Researcher: The target is a DUF4087 domain-containing protein from an unclassified Burkholderia.

Target sequence: MKIARTRCAMWVLGAALALTTAAEAAAAPVKRCGWLENPTPANWWLVDKDGSWTLSTMGNEPVPGLDEMPDMSTQGWVVTNAEEHGYGCACLDLEIDPHSREVTRIVAAKPLPLKRCKADKTLPAP

Starting minibinder: MKILAFKKTENIAYLAYYSPNKKAYYVDFLIPTPEPVIESVKLKNKEKLEKLIEVLLEVDEDLENGIEFDEEKFMKKVEEVLK

The predicted pose of the binder on its target:
């Protein structure tokens, strides 16, 4: 098995339009809760009600704070690929650039039981 | 995880780290050939991690010099590191 493909490209467009009113404000950390996905090596996303938030992609420097995350598998983790790649449920405190919608730092991270995300009707399937 | 090294060139990328929870070293790497090789390799100690990085850097140098990627040779070198 050589290639795991990331499939989170199609739904980013809608969220970019919501940032026009915050162009001049300093971005404070925002708590976001949803599916924490690590489906393939070095690829990390948080998927919440507002879409996908990139934390790391293979071949790029990880967002600051990724290495400070605790063990995110302690409340349940679904393995979908080799070496424990998969997904879980989490809340992350993220600094986000409002112009680019880019995550600039992971301030804090907390694993949640899988059932919290399964019960949340605003979330897509992982 | 404790990030130990990151490198991106025109020919390869890797992220080397230690996982306290798994008590193991890892190298996640990409070799973007027409059939890309994207793997996470678990290593028992830092010496093995450093040897795997050396193998990846040899691939980088080969590709930089126009030598085609030889996946079979690469996998044999990785296998030797893991012994």
């Amino acid at each position: 098995m050589k290639i795991a493909r990331t499939r989170c490209a199609m739904w980013v467009l809608g969220a970019a339009l919501a940032l026009t009113t915050a162009a001049e404000a300093a971005a404070a950390p925002v708590k976001r809760c949803g599916w924490l996905e690590n489906p393939t090596p070095a690829n990390w996303w948080l998927v919440d009600k507002d879409g996908s938030w990139t934390l790391s992609t293979m071949g790029n420097e990880p967002v600051p704070g990724l290495d400070e995350m605790p063990d995110m598998s302690t409340q349940g983790w679904v393995v979908t690929n080799a070496e424990e790649h998969g997904y879980g449920c989490a809340c992350l405190d993220l600094e986000i650039d409002p112009h680019s919608r880019e995550v600039t730092r992971i301030v804090a991270a907390k694993p949640l039981p899988l059932k919290r995300c399964k019960a949340d009707k605003t979330l897509p399937a992982p | 995880m404790k990030i130990l090294a990151f490198k991106k060139t025109e020919n390869i990328a890797y992220l080397a780290y230690y996982s306290p929870n798994k008590k193991a070293y890892y190298v996640d790497f990409l070799i973007p050939t027409p059939e890309p090789v994207i793997e996470s390799v678990k290593l028992k100690n830092k010496e093995k991690l450093e040897k795997l990085i050396e193998v990846l850097l040899e691939v980088d140098e080969d590709l930089e010099n126009g030598i085609e990627f030889d996946e079979e040779k690469f996998m044999k070198k990785v296998e030797e590191v893991l012994k």

Modeller: All the structures and binding outcomes here are computed predictions rather than measurements.

Researcher: Binder L30, on strand 3, rests against target M58. What does L30F do to the strength of the complex?

Modeller: It is predicted to weaken it, so leucine stays. Phenylalanine still meets M58 but finds no new partner; perhaps the rigid ring fits less comfortably there.

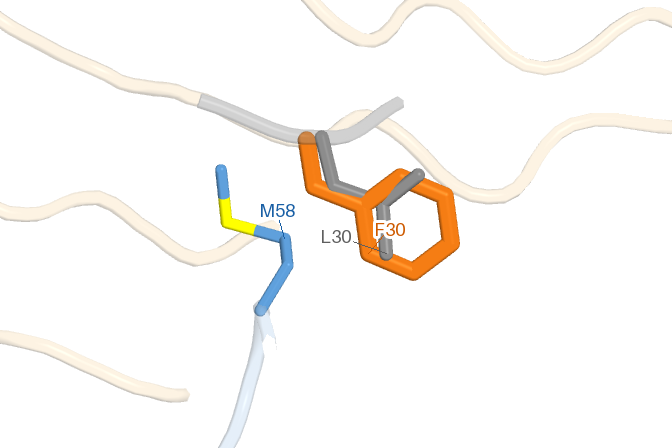
L30F beside target M58, with the old side chain gray, the new one orange and the target residue blue. Dashes in these pictures mark polar contacts in a single prediction; a bond that most other predictions lack is treated as absent in the text.

Researcher: Binder A13, on strand 2, lies against target G59, while E39 and K42 on strand 4 graze target P41 and E83, respectively. How does A13E/E39D/K42L compare with the starting design in affinity?

Modeller: Its predicted affinity falls far short, and it is dropped. No reliable binding arrangement emerges. Glutamate may crowd the target backbone at G59, though the substitutions cannot be judged separately.

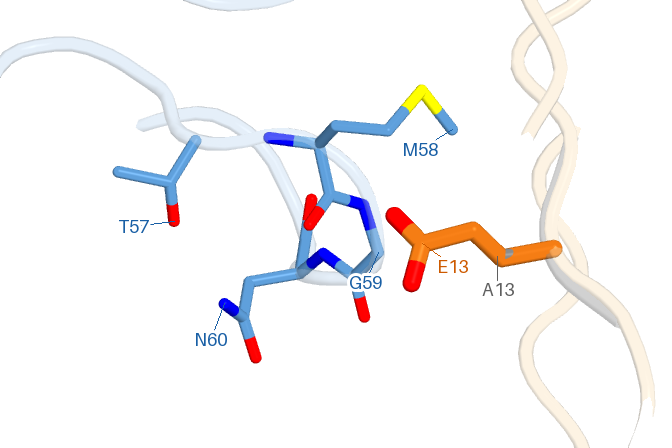
A13E laid onto the earlier design's pose, with target T57, M58, G59 and N60.

Researcher: Binder D28, on strand 3, touches target P41 and hydrogen-bonds to the A42 backbone. The binder's helical E64 and L82 make no lasting contact. What's the likely effect of D28S/E64K/L82E?

Modeller: Likely a large loss in binding, so the starting design stands. The binder's placement becomes uncertain. Serine may be too short for that hydrogen bond, or the helix substitutions may unsettle the fold.

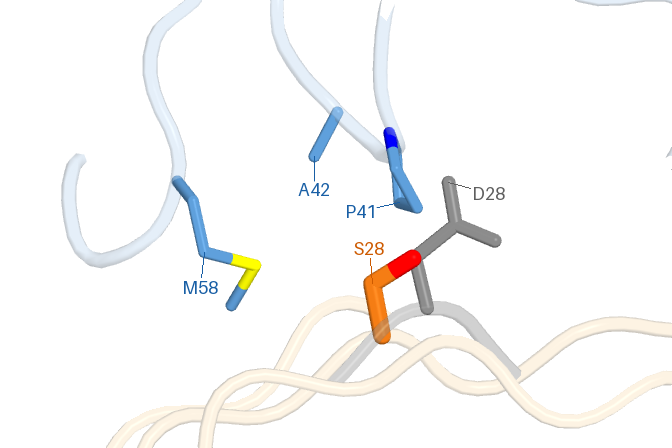
D28S with target P41, A42 and M58.

Researcher: Binder F29, on strand 3, only brushes target M58, and I38 on strand 4 sits against target P41. Give me a call on F29Y/I38M: keep, cut, or indifferent?

Modeller: Keep both; predicted binding improves. Y29 remains marginal to the interface, while M38 reaches both P41 and M58. Methionine's flexible reach across these nonpolar residues is a plausible reason, though the tyrosine may contribute.

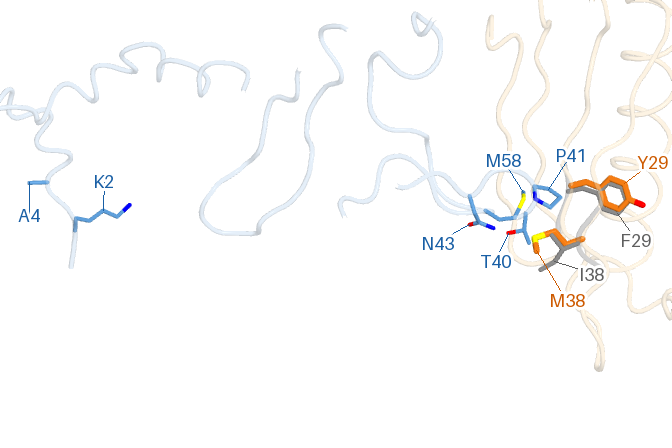
F29Y/I38M with target K2, A4, T40, P41, N43 and M58.

Researcher: Binder K8, on strand 1, touches target G59 and hydrogen-bonds to its backbone and to N60. Binder S19, on strand 2, skims target D71. The binder's loop residue K22 forms a salt bridge with D71, hydrogen-bonds to S73 and touches E84. Explain what K8N/S19Y/K22L does to binding.

Modeller: It enhances predicted binding, and all three carry forward. N8 keeps the G59 contacts but loses N60, Y19 lies against D71, and L22 gives up lysine's polar bonds for glancing contacts. Binder I3, F6 and Y26 gain target L66, P62 and E83, respectively, while binder L15 loses P62. Closer packing may outweigh the lost bonds, but no single substitution can take the credit.

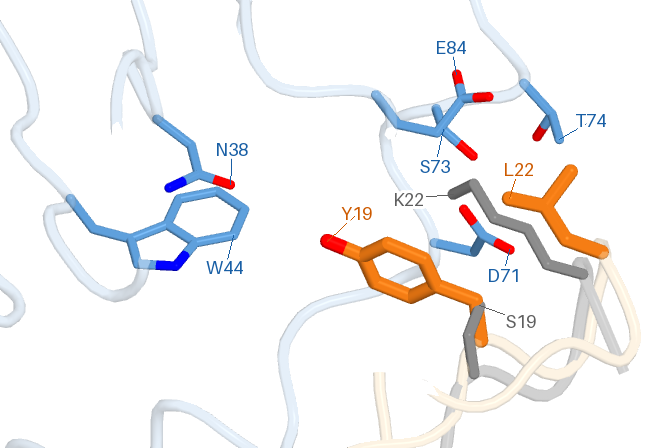
S19Y/K22L with target N38, W44, D71, S73, T74 and E84.

Researcher: The binder's terminal M1 nestles against target W44 and L66, with a backbone hydrogen bond to M69. Binder I3, on strand 1, meets target P62, L66 and D67. If M1R/I3Y/V41K went in, also replacing a strand 4 valine that grazes target E83, would the complex be more or less stable?

Modeller: Much less stable, by prediction, so it is discarded. No convincing complex forms. Arginine's charge and tyrosine's bulk may both suit this largely hydrophobic patch poorly.

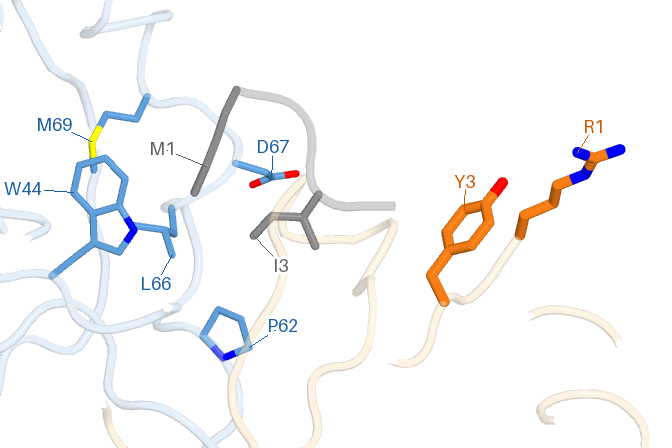
M1R/I3Y laid onto the earlier design's pose, with target W44, P62, L66, D67 and M69.

Researcher: Binder Y29 hardly reaches target M58. What does Y29R do to the strength of the complex?

Modeller: It sharply weakens the modelled complex, so tyrosine stays. The variant has no dependable placement, which so faint a contact cannot explain. Both phenylalanine and tyrosine are tolerated, suggesting that an aromatic ring here supports the binder's own fold.

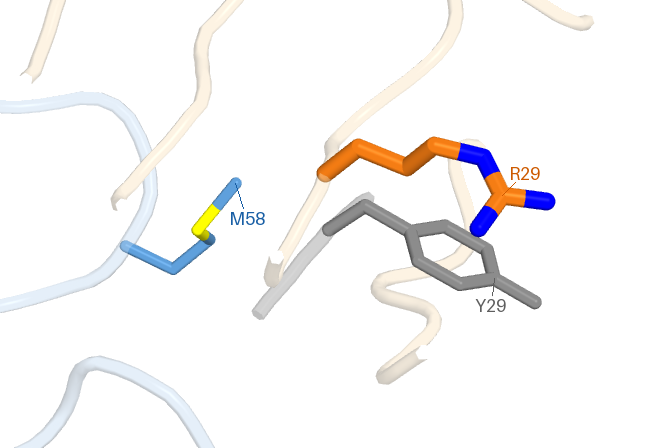
Y29R with target M58.

Researcher: On binder strand 4, M38 touches target P41 and M58, and S40 touches target P41 and E83. How does M38A/S40A compare with the best design so far?

Modeller: It falls far short in predicted affinity and is set aside. Its position on the target is unresolved. Trimming both side chains probably removes too much of the surface that cradles P41.

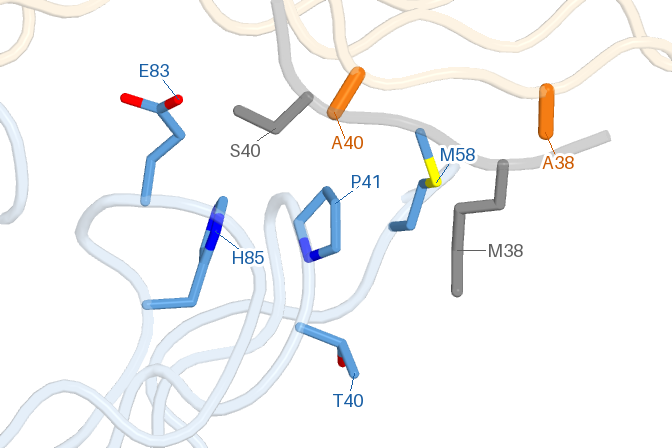
M38A/S40A with target T40, P41, M58, E83 and H85.

Researcher: Binder P20, in a loop, has only a glancing contact with target D71. What's the likely effect of P20K?

Modeller: Likely no real change in binding, so proline remains. Lysine also just brushes D71. Binder K42 gains a salt bridge with target E84, but exposed charge pairs often add little because water competes for them.

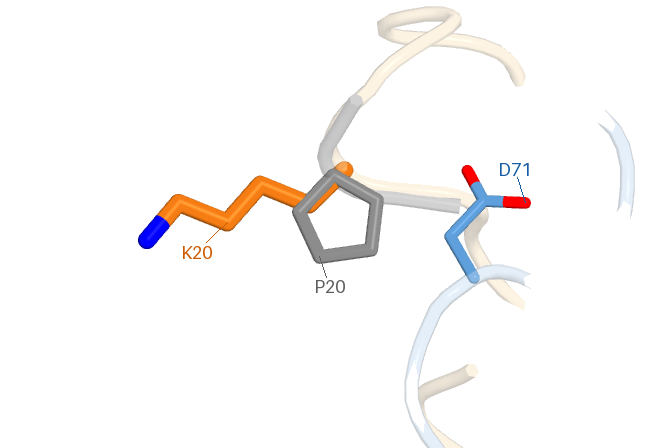
P20K with target D71.

Researcher: Binder F6, on strand 1, lies along target G59, N60, E61 and P62, while binder E39 skims P41. Keep, cut, or indifferent on F6P/E39V?

Modeller: Cut; predicted binding worsens greatly, with no clear docking arrangement. Proline removes both the aromatic ring and a backbone NH useful for strand pairing. That is a plausible cause, although valine may share the blame.

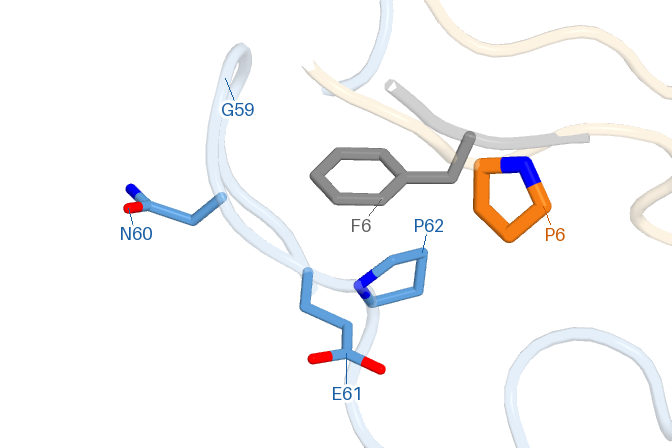
F6P laid onto the earlier design's pose, with target G59, N60, E61 and P62.

Researcher: Binder I12 sits in a loop without any consistent target contact. Explain what I12V does to binding.

Modeller: It enhances computed binding, making this the best design so far. Valine makes no lasting contact either, though binder M1 now also rests against target M69. The smaller side chain might subtly alter how the binder sits, but the contacts give no direct explanation.

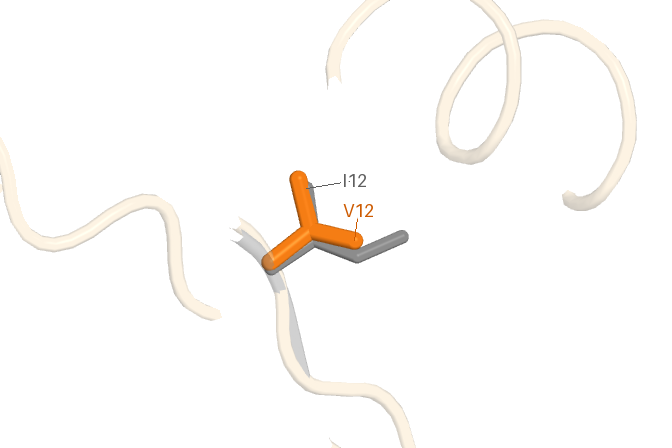
I12V, with no target residue close enough to be drawn.

Researcher: Binder F6 covers target G59 through P62, and binder N8 and D28 hydrogen-bond to the target backbone at G59 and A42. With F6H/N8S/D28F, would the complex be more or less stable?

Modeller: It is expected to be far less stable, so none is kept. The binder cannot be placed reliably. Histidine is more polar than phenylalanine, serine may not reach G59, and F28's side chain cannot hydrogen-bond; any of these could matter.

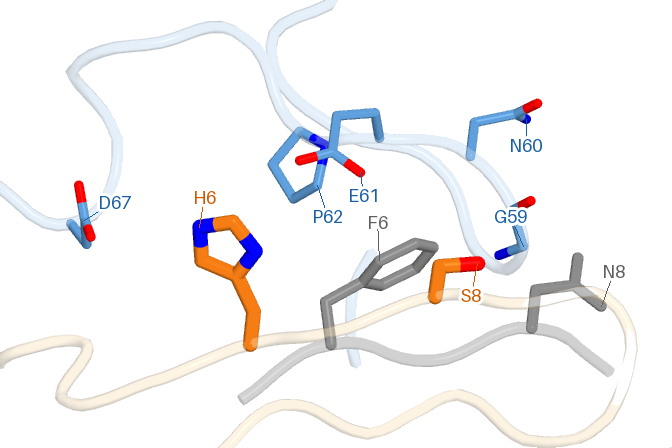
F6H/N8S with target G59, N60, E61, P62 and D67.

Researcher: Binder M1 now touches target W44, L66 and M69, and retains its backbone bond to M69. What does M1H do to the strength of the complex?

Modeller: It weakens it greatly in the prediction, so methionine stays. This substitution alone leaves the binding arrangement in doubt. Histidine could make the same backbone bond, which suggests that the patch needs methionine's flexible, nonpolar side chain.

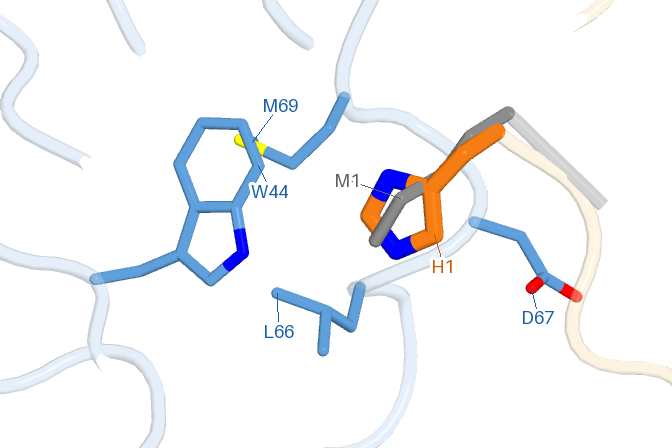
M1H laid onto the earlier design's pose, with target W44, L66, D67 and M69.

Researcher: Binder F6 lines the target's G59 loop and Y19 leans on target D71. Binder N21, in a loop, touches target D71 and T74, with a backbone hydrogen bond to D71. How does F6Y/Y19H/N21H compare with the best design so far?

Modeller: Its computed affinity is far lower, and it is dropped. No trustworthy complex results. The added hydroxyl at position 6 might be hard to accommodate, or the histidines might spoil the fit around D71.

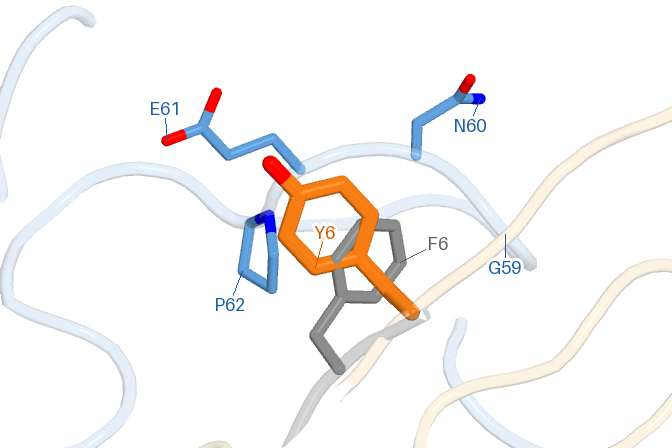
F6Y with target G59, N60, E61 and P62.

Researcher: Binder M1 occupies the target's W44, L66 and M69 patch, while Y26 and L30 on strand 3 meet target E83 and M58, respectively. What's the likely effect of M1A/Y26H/L30V?

Modeller: Likely a large loss in binding, so all three are rejected. The binder has no settled position. Each substitution shrinks a contacting side chain, probably loosening the packing in several places at once.

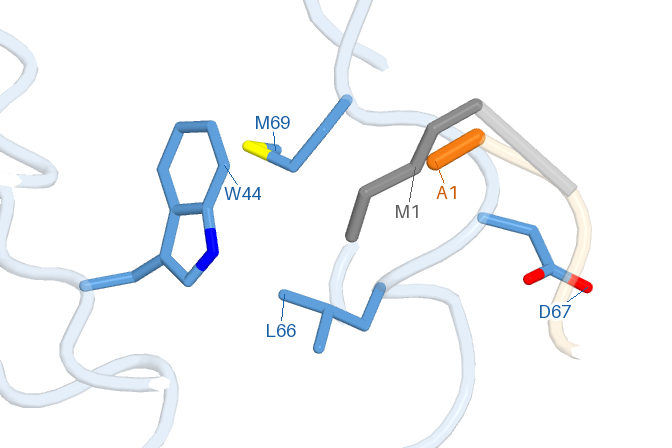
M1A laid onto the earlier design's pose, with target W44, L66, D67 and M69.

Researcher: In the best design so far, binder L22 touches target E84 and hydrogen-bonds through its backbone to D71. What's your call on L22Y?

Modeller: Indifferent; predicted binding is flat, and leucine stays. Tyrosine touches target M72, S73 and E84, while binder N21 gains a hydrogen bond to S73 and binder Y26 reaches E84. These gains may merely offset the backbone bond to D71, which position 22 no longer makes.

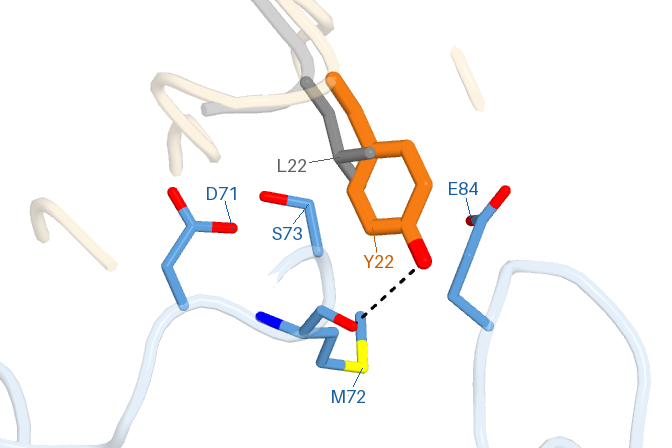
L22Y with target D71, M72, S73 and E84.

Researcher: Binder F6 spans target G59 through P62, and binder K42 now rests on target E83. Explain what F6K/K42Y does to binding.

Modeller: It severely impairs predicted binding and is not kept. No credible bound arrangement remains. Lysine lacks a flat face for that loop, and tyrosine removes a positive charge beside E83; either could be responsible.

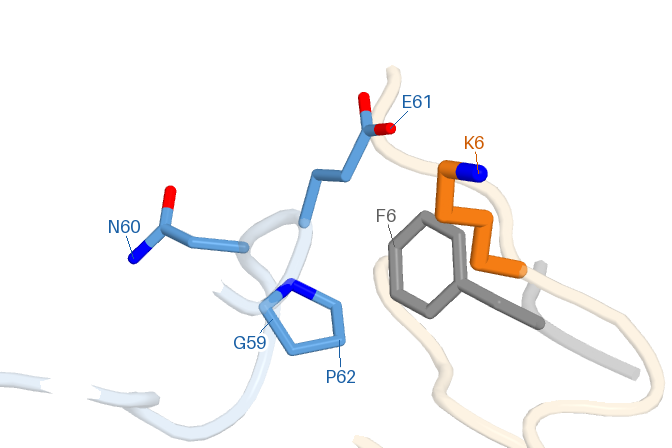
F6K with target G59, N60, E61 and P62.

Researcher: Which design is best overall?

Modeller: The one carrying K8N/I12V/S19Y/K22L/F29Y/I38M. It is predicted to bind far better than the start, and its interface is modelled with confidence.

Final sequence: MKILAFKNTENVAYLAYYYPNLKAYYVDYLIPTPEPVMESVKLKNKEKLEKLIEVLLEVDEDLENGIEFDEEKFMKKVEEVLK

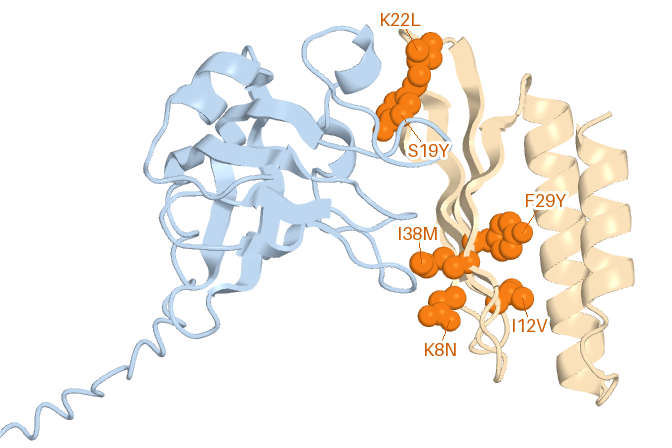
The whole final complex, with the target pale blue, the binder pale orange and side chains that differ from the start as orange spheres.

Researcher: What does this target want from a binder?

Modeller: The predictions favor well-fitted nonpolar side chains on a surface made mostly of loops. That means methionine at binder position 1 against target W44, L66 and M69, isoleucine at 3 by P62 and L66, leucine at 30 on M58, and methionine at 38 across P41 and M58. Phenylalanine at 6 appears to suit the G59 loop, though it is only ever replaced alongside other residues.

Around these, the favored design uses short polar side chains, N8 and D28, to bond to the target backbone, and a small S40 beside target P41. Binder Y19, N21, L22, Y26 and K42 cover the target's acidic D71, E83 and E84, where a salt bridge from position 22 is dispensable. At or beyond the interface's edge, the predictions favor an aromatic residue at 29 and valine at 12.

The clearest things to avoid are histidine at 1, arginine at 29 and, less severely, phenylalanine at 30. The combined variants also argue against shrinking 38 and 40 together, and added contacts or charge around positions 20 and 22 bring no predicted gain on their own.